# Tuning a minibinder against the RNase P protein

The target is the protein component of ribonuclease P from Thermodesulfobacteriota, part of the enzyme that trims precursor tRNAs. The site combines a strand rich in basic and hydrophobic side chains, nearby loops, a helix and the C-terminal tail.

Target sequence: MSRLSEQNEKPFRASHPCQPEKEGPLAAYRLDQRFRPCERLRRRREFDRVYQKGRRLYLPYLKVLLLPNDLGYARLGLSVSRKFGKAVKRNRAKRILREIFRRHKELFPASHDVVLAPRTEILNKRQEEILADLQKLFEKYEKNRSHTHKTL

Starting binder, a helical protein of 91 residues: MELDDRLARAMFKLPKERLAEVVVREFRRNEGSAKARNMIVEFLDSVVLYNGDGEAGLLAYRRLERAFPRFRRAFREKVEHYRRVVAEEAR

Modelled complex:
Amino acid sequence: MSRLSEQNEKPFRASHPCQPEKEGPLAAYRLDQRFRPCERLRRRREFDRVYQKGRRLYLPYLKVLLLPNDLGYARLGLSVSRKFGKAVKRNRAKRILREIFRRHKELFPASHDVVLAPRTEILNKRQEEILADLQKLFEKYEKNRSHTHKTL
Amino acid sequence: MELDDRLARAMFKLPKERLAEVVVREFRRNEGSAKARNMIVEFLDSVVLYNGDGEAGLLAYRRLERAFPRFRRAFREKVEHYRRVVAEEAR
Repeated sequence: MSRLSEQNEKPFRASHPCQPEKEGPLAAYRLDQRFRPCERLRRRREFDRVYQKGRRLYLPYLKVLLLPNDLGYARLGLSVSRKFGKAVKRNRAKRILREIFRRHKELFPASHDVVLAPRTEILNKRQEEILADLQKLFEKYEKNRSHTHKTL
Repeated sequence: MELDDRLARAMFKLPKERLAEVVVREFRRNEGSAKARNMIVEFLDSVVLYNGDGEAGLLAYRRLERAFPRFRRAFREKVEHYRRVVAEEAR
């Protein structure tokens, strides 16, 4: 079974529809900075599951929800409410968060569905600040994930 | 209406004594909901992490431990955790 993945082109999960057609040598050096369709959380049911079962972490300008998945990679959903502001501002928030995800996928917990729900204040934050804040949250999450967690 | 939105607007800017007061009040108001109890605790931990102020966490969890004997074991574990955080911050 490992022989199918030694060319790294089409492992069962890695070559799923979310993997674009890339030649074999390129896959060995892949630094994937695209936000691929398979990395997007889009269905209402998927968002509902994360909201019902996910772990919540908070920044003053961003709610982060995390739910394990079995995919081997992180998926991103964006929840920018109409109360956030005008469409231009909402789209700007979406672009900021997509950029952070696609350029820093290694920061996000592997095998998780991640929902990001920003408040308007995110527009006043430098991307470096957002990245640093997320790093602290995700490191804390990973530490606690490996320990027994008591629910109240 | 959303509890986490209310907490976000209020709690990230509070001095530690008022943070502890708000956390205890909200926990009491929502004691009947496991989801709400866990959300308030996770929110408090997030606030403490963001502010880098383990003393605020220690104070809030000591008050929670005293106010809610039903959850004493869980809150005592948090108190011990934040004692270590405070010690690490002092280095």

Every structure and binding effect described here is computed, and none is measured.

At the start, the binder's first and third helices meet the target around Y58, while several binder side chains gather around the target's last residue, L152. Each round makes replacements in the reference, the best design so far, and is compared with it.

## Round 1

The first replacements are F12->M + R73->Q. Binder F12 rests against target Y58, L59 and P60, while R73 has no lasting contact.

The variant scores below the starting design. M12 keeps P60 and reaches E121, but the binder shifts: its M11 takes over Y58 and L59, and its L49 leaves the target helix. A flexible methionine may locate the binder less precisely than a flat ring.

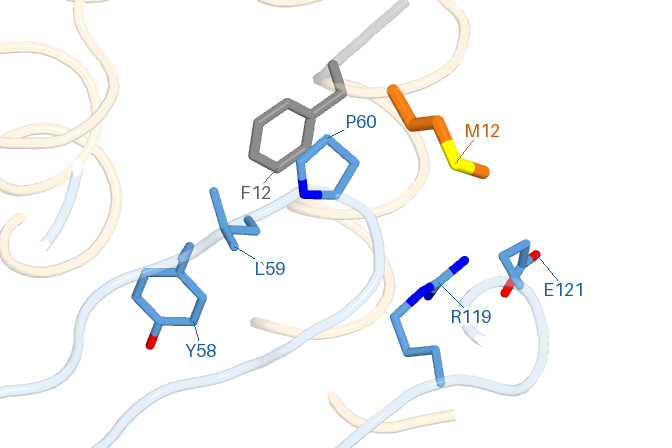
F12->M near target Y58, L59, P60, R119 and E121, with the old side chain in gray, the new one in orange and target residues in blue. In every panel, a dashed line is a polar contact in that particular model; the text goes by what most predictions agree on, which may be fewer bonds.

## Round 2

Next comes F12->Y + Y50->P + R73->E. Binder F12 and Y50 share target L59 and P60, with Y50 also touching D133. R73 is uninvolved.

Predicted binding is greatly reduced, and the model cannot place the binder with confidence. Proline removes an aromatic contact and can disrupt a helix, making it a plausible culprit, though the other replacements may contribute.

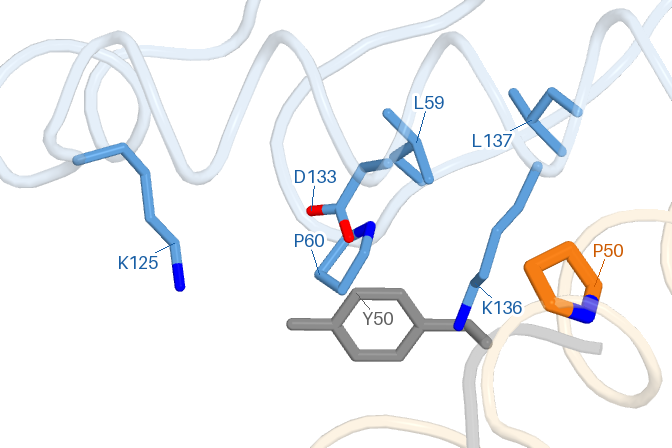
Y50->P laid onto the earlier pose, near target L59, P60, D133 and L137.

## Round 3

F43->Y + D45->E + L49->F all fall in the third helix. F43 contacts target Y58, D45 grazes K140, and L49 lies against K136, L137 and K140.

By the model, this design is less likely to bind. Each new side chain keeps its predecessor's partners, but binder V41 loses target L152 and binder Y50 loses D133. The extra bulk perhaps unsettles the helix.

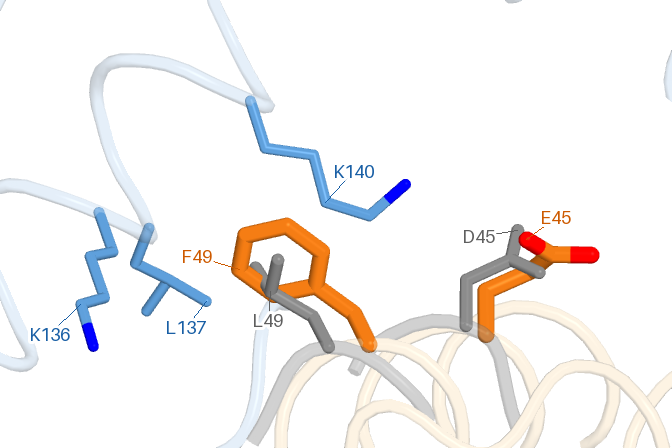
L49->F and D45->E beside target K136, L137 and K140.

## Round 4

This round tries R9->A + F12->K + N38->R. R9 sits against the target's similarly charged R119, F12 covers Y58 through P60, and N38 touches T151 and hydrogen-bonds to the L152 backbone.

The result scores below the reference. A9 hardly reaches R119, K12 finds no stable partner, and R38 turns to target H149 and the G54 backbone. Any relief from charge repulsion is probably outweighed by the lost aromatic packing and tail hydrogen bond.

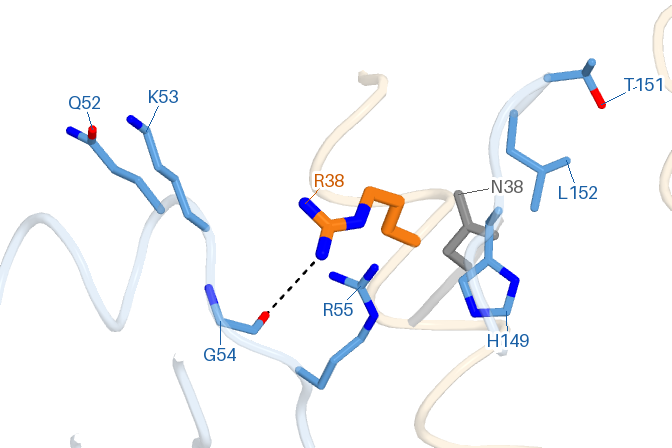
N38->R among target G54, H149, T151 and L152.

## Round 5

In A34->R + F71->Y, both positions are near target L152: A34 brushes it, and F71 packs against it from a loop.

Predicted binding is improved, and both replacements are carried forward in a new reference. Y71 keeps L152, while R34 only skims T151 and L152. The clearer gains are elsewhere: binder D4 adds a salt bridge to target R56 and a hydrogen bond to Y58, and binder D5 pairs with K63. Those acids suit the basic strand, but the local contacts do not explain why they engage.

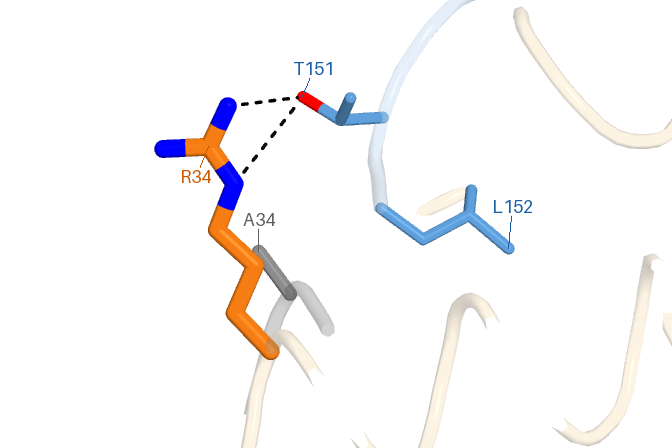
A34->R next to target T151 and L152.

## Round 6

The replacements are D5->T + F27->I + E77->W. D5 forms a salt bridge with target K63, F27 now only grazes L152, and E77 has no regular partner.

The model rates this variant less likely to bind. W77 gains target H149 and I27 still grazes L152, but neutral T5 gives up K63, and binder D4 loses its bonds to R56 and Y58. The new ring apparently cannot make up for the weakened polar network.

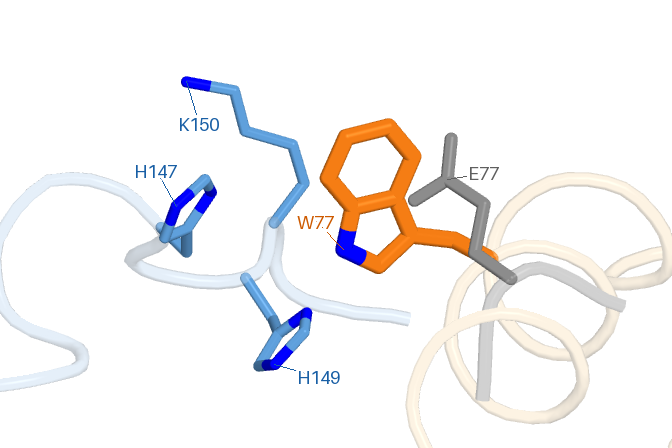
E77->W near target H147, H149 and K150.

## Round 7

Now the binder takes D4->I + K35->R + R73->W. D4 bridges target R56 and K63 and hydrogen-bonds to Y58. K35 lies near the positive R56, and R73 makes no steady contact.

This combination scores below the reference. R35 hydrogen-bonds to the backbone of target Y51 and Q52 but remains near R56, and W73 brushes the tail. I4 retains just a light touch on Y58, so the missing carboxylate is the likeliest cost.

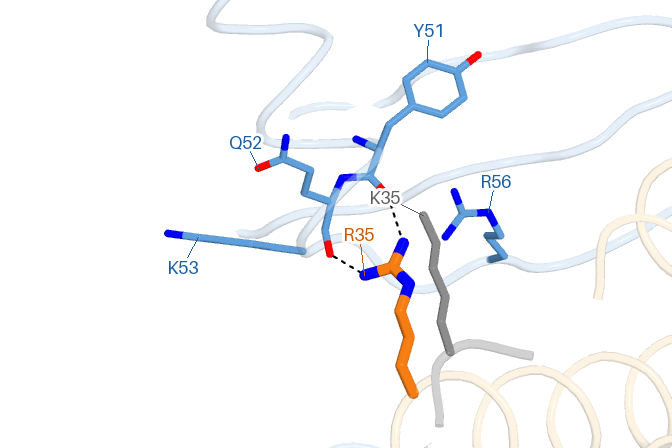
K35->R with target Y51, Q52, K53 and R56.

## Round 8

F12->L + Y50->M + R73->Y changes both rings that contact target L59 and P60, along with the non-contacting R73.

The design scores far below the reference, with no reliable bound arrangement. Leucine and methionine are still hydrophobic, so ring shape may matter here, although the three effects cannot be separated.

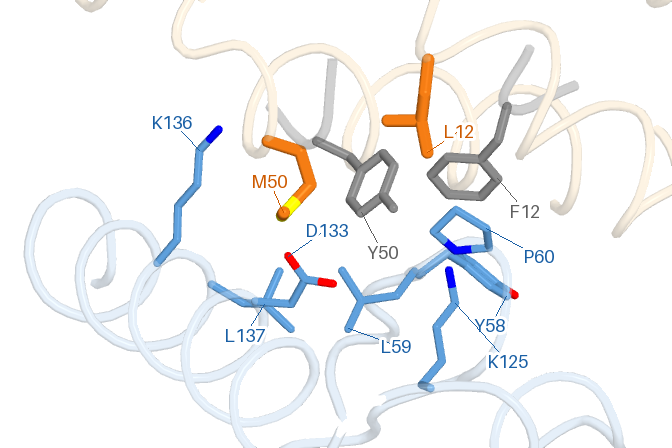
Y50->M and F12->L near target Y58, L59, P60 and D133.

## Round 9

E2->F + G52->I alters two binder loops. E2 makes a salt bridge with target R56, whereas G52 has no consistent contact.

Predicted binding is reduced. F2 finds no partner, I52 merely brushes target K136, and binder D4 lets go of R56 and Y58. This suggests that the N-terminal acids work together.

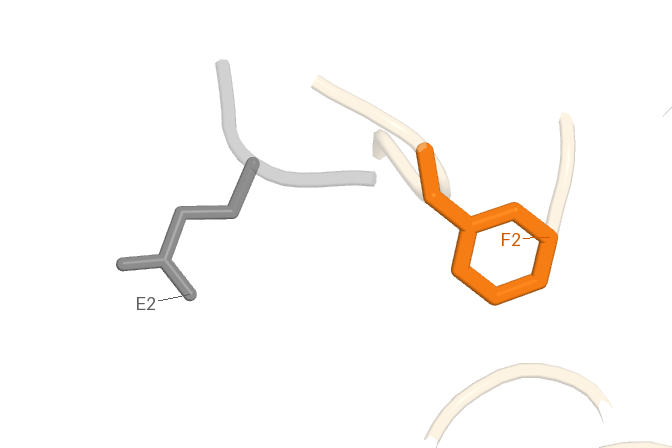
E2->F with the old binder laid onto the new pose and no target residue close enough to draw.

## Round 10

Here the pair is D4->N + F75->H. D4 engages target R56, Y58 and K63, and F75 packs against L152.

The variant is less likely to bind, by the model. N4 only skims its former partners, H75 leaves L152, and the binder shifts, also parting its R37 from the tail. Asparagine has aspartate's shape without its charge, so charge probably matters, though the more polar histidine could share the blame.

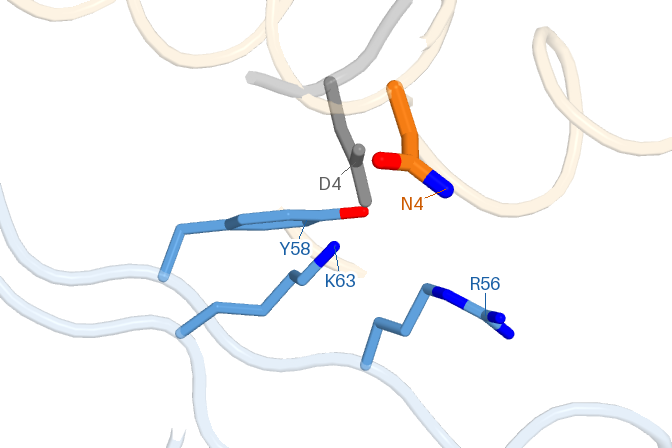
D4->N facing target R56, Y58 and K63.

## Round 11

F12->L + E77->Y replaces the ring lying on target Y58, L59 and P60, plus a glutamate with no steady contact.

Predicted binding falls sharply. Y77 reaches target H147, but L12 holds only P60, while binder D4 loses R56 and Y58 and binder D5 loses K63. Leucine may cover too little of the patch to keep the first helix seated.

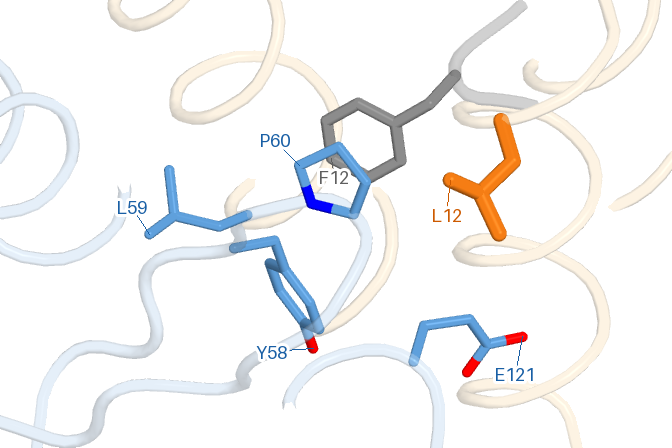
F12->L beside target Y58, L59, P60 and E121.

## Round 12

With D5->S + R34->I, one position starts out paired with target K63 and the other lightly touching T151 and L152.

The outcome is a score far below the reference. I34 packs against L152, yet S5 only brushes R119, and binder D4 loses R56 and Y58. As with threonine, a neutral residue at position 5 may undermine the acidic cluster. Removing the arginine added in round 5 could also hurt.

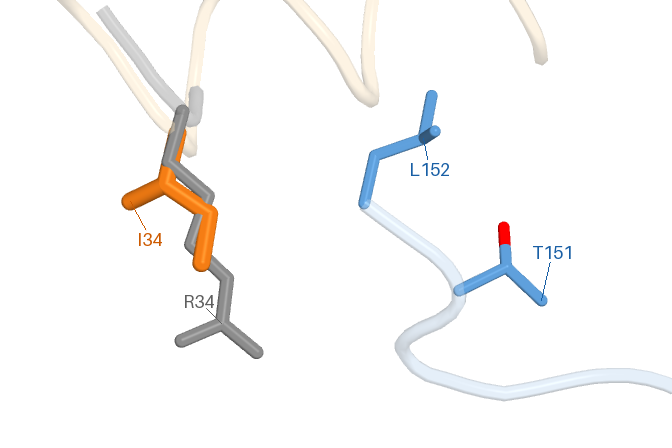
R34->I alongside target T151 and L152.

## Round 13

The next pair is F12->Q + R73->L. F12 sits on target Y58, L59 and P60, and R73 remains free of steady contacts.

The model makes binding less likely. L73 stays uninvolved. Q12 keeps P60 and hydrogen-bonds to target R119 and E121, but leaves Y58 and L59, and binder D5 loses K63. Exposed hydrogen bonds, which compete with water, seem a poor substitute for the ring.

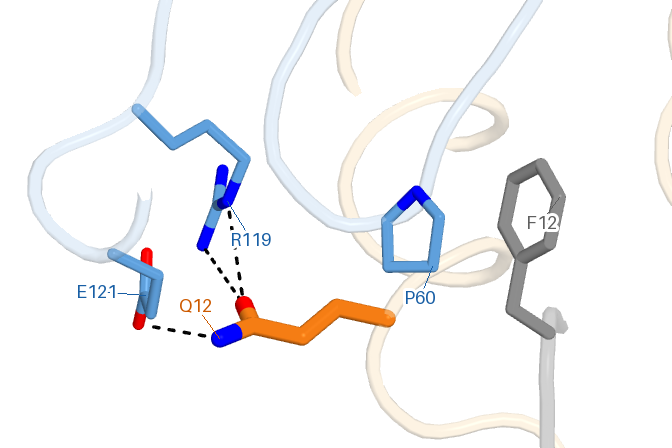
F12->Q near target P60, R119 and E121, with the old binder laid onto the new pose.

## Round 14

E2->Y + K35->D changes two neighbors of target R56: E2 forms a salt bridge with it, while K35 brings a like charge close.

Predicted binding is reduced. Neither new residue makes a lasting contact, and binder D4 loses R56 and Y58, as it did with phenylalanine at position 2. The acid at 35 evidently does not stand in for E2.

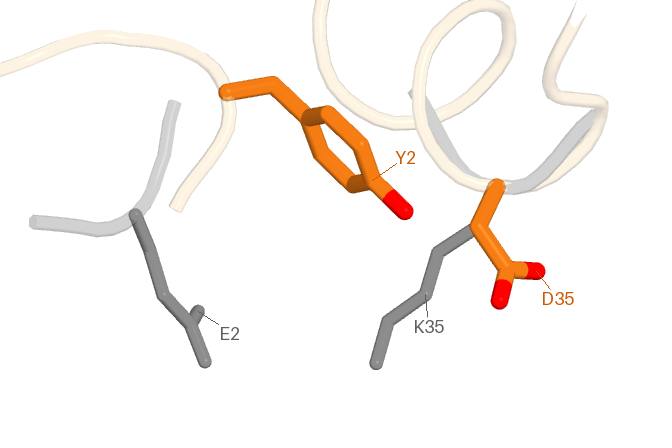
E2->Y and K35->D with the old binder laid onto the new pose and no target residue close enough to draw.

## Round 15

L19->F + V48->A + R62->A involves the second, third and fourth helices. None of these residues has a steady target contact.

This design scores above the reference and takes its place, with all three replacements kept. The new side chains do not engage the target either, but the pose shifts. Binder S46 hydrogen-bonds to the R56 backbone, L49 reaches target N144 and H147, and K35 moves away from R56, while R37 gives up its hydrogen bond to L152. Altered packing within the binder may be responsible, though no single replacement can be credited.

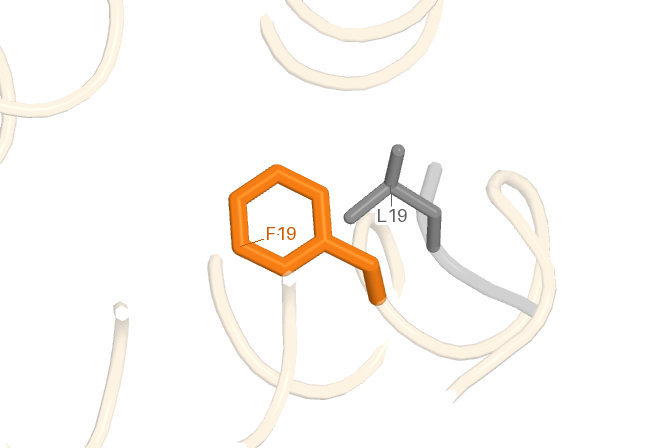
L19->F, with no target residue close enough to draw.

## Round 16

F12->M + F27->M swaps two rings for methionines. F12 contacts target Y58, L59 and P60, and F27 contacts L152.

By the model, the variant is much less likely to bind. Both methionines keep those partners, yet binder D4 loses R56 and Y58. The direct contacts do not explain the drop; the rigid rings may help hold the helices in position.

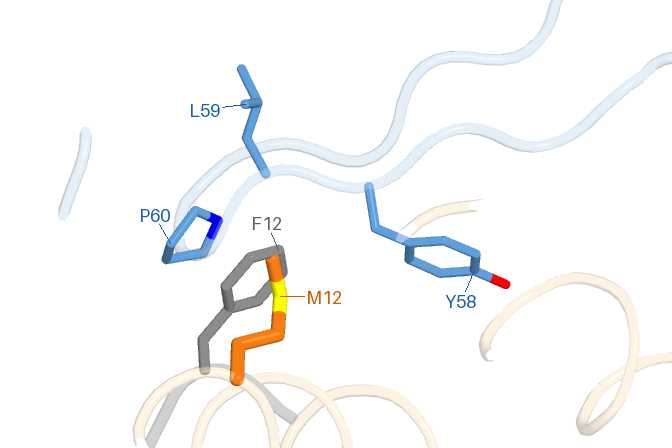
F12->M against target Y58, L59 and P60.

## What this target wants

The best design comes from round 15 and scores far above the start, with a confidently predicted interface. It carries L19->F + A34->R + V48->A + R62->A + F71->Y.

Final sequence: MELDDRLARAMFKLPKERFAEVVVREFRRNEGSRKARNMIVEFLDSVALYNGDGEAGLLAYARLERAFPRYRRAFREKVEHYRRVVAEEAR

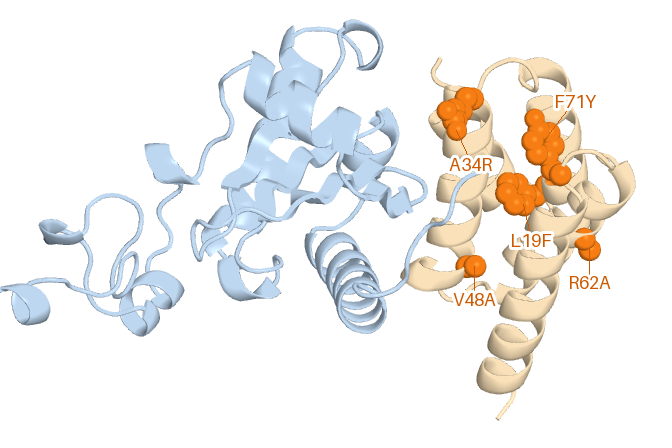
The final complex, with the target in pale blue, the binder in pale orange and side chains that differ from the start as orange spheres.

The predictions favor acids at binder positions 2, 4 and 5, facing target R56 and K63, with D4 also hydrogen-bonding to Y58. They favor phenylalanine at 12, over target Y58, L59 and P60, with F43 and S46 also against Y58. Binder Y50 is worth keeping too: in the final pose it packs against target L57 and Y141 and hydrogen-bonds to R55 and H149, while its neighbor L49 meets N144 and H147.

At the tail, the favored design surrounds target L152 with the hydrophobic side chains of F27, V41, Y71 and F75, and N38 hydrogen-bonds to its backbone.

Since replacements always came in groups, these preferences are inferences. The predictions argue against neutralizing the N-terminal acids, replacing F12 or Y50, or trading established contacts for new ones at the rim. Changes at or beyond the edge of the interface look more promising, provided the acids and rings stay engaged.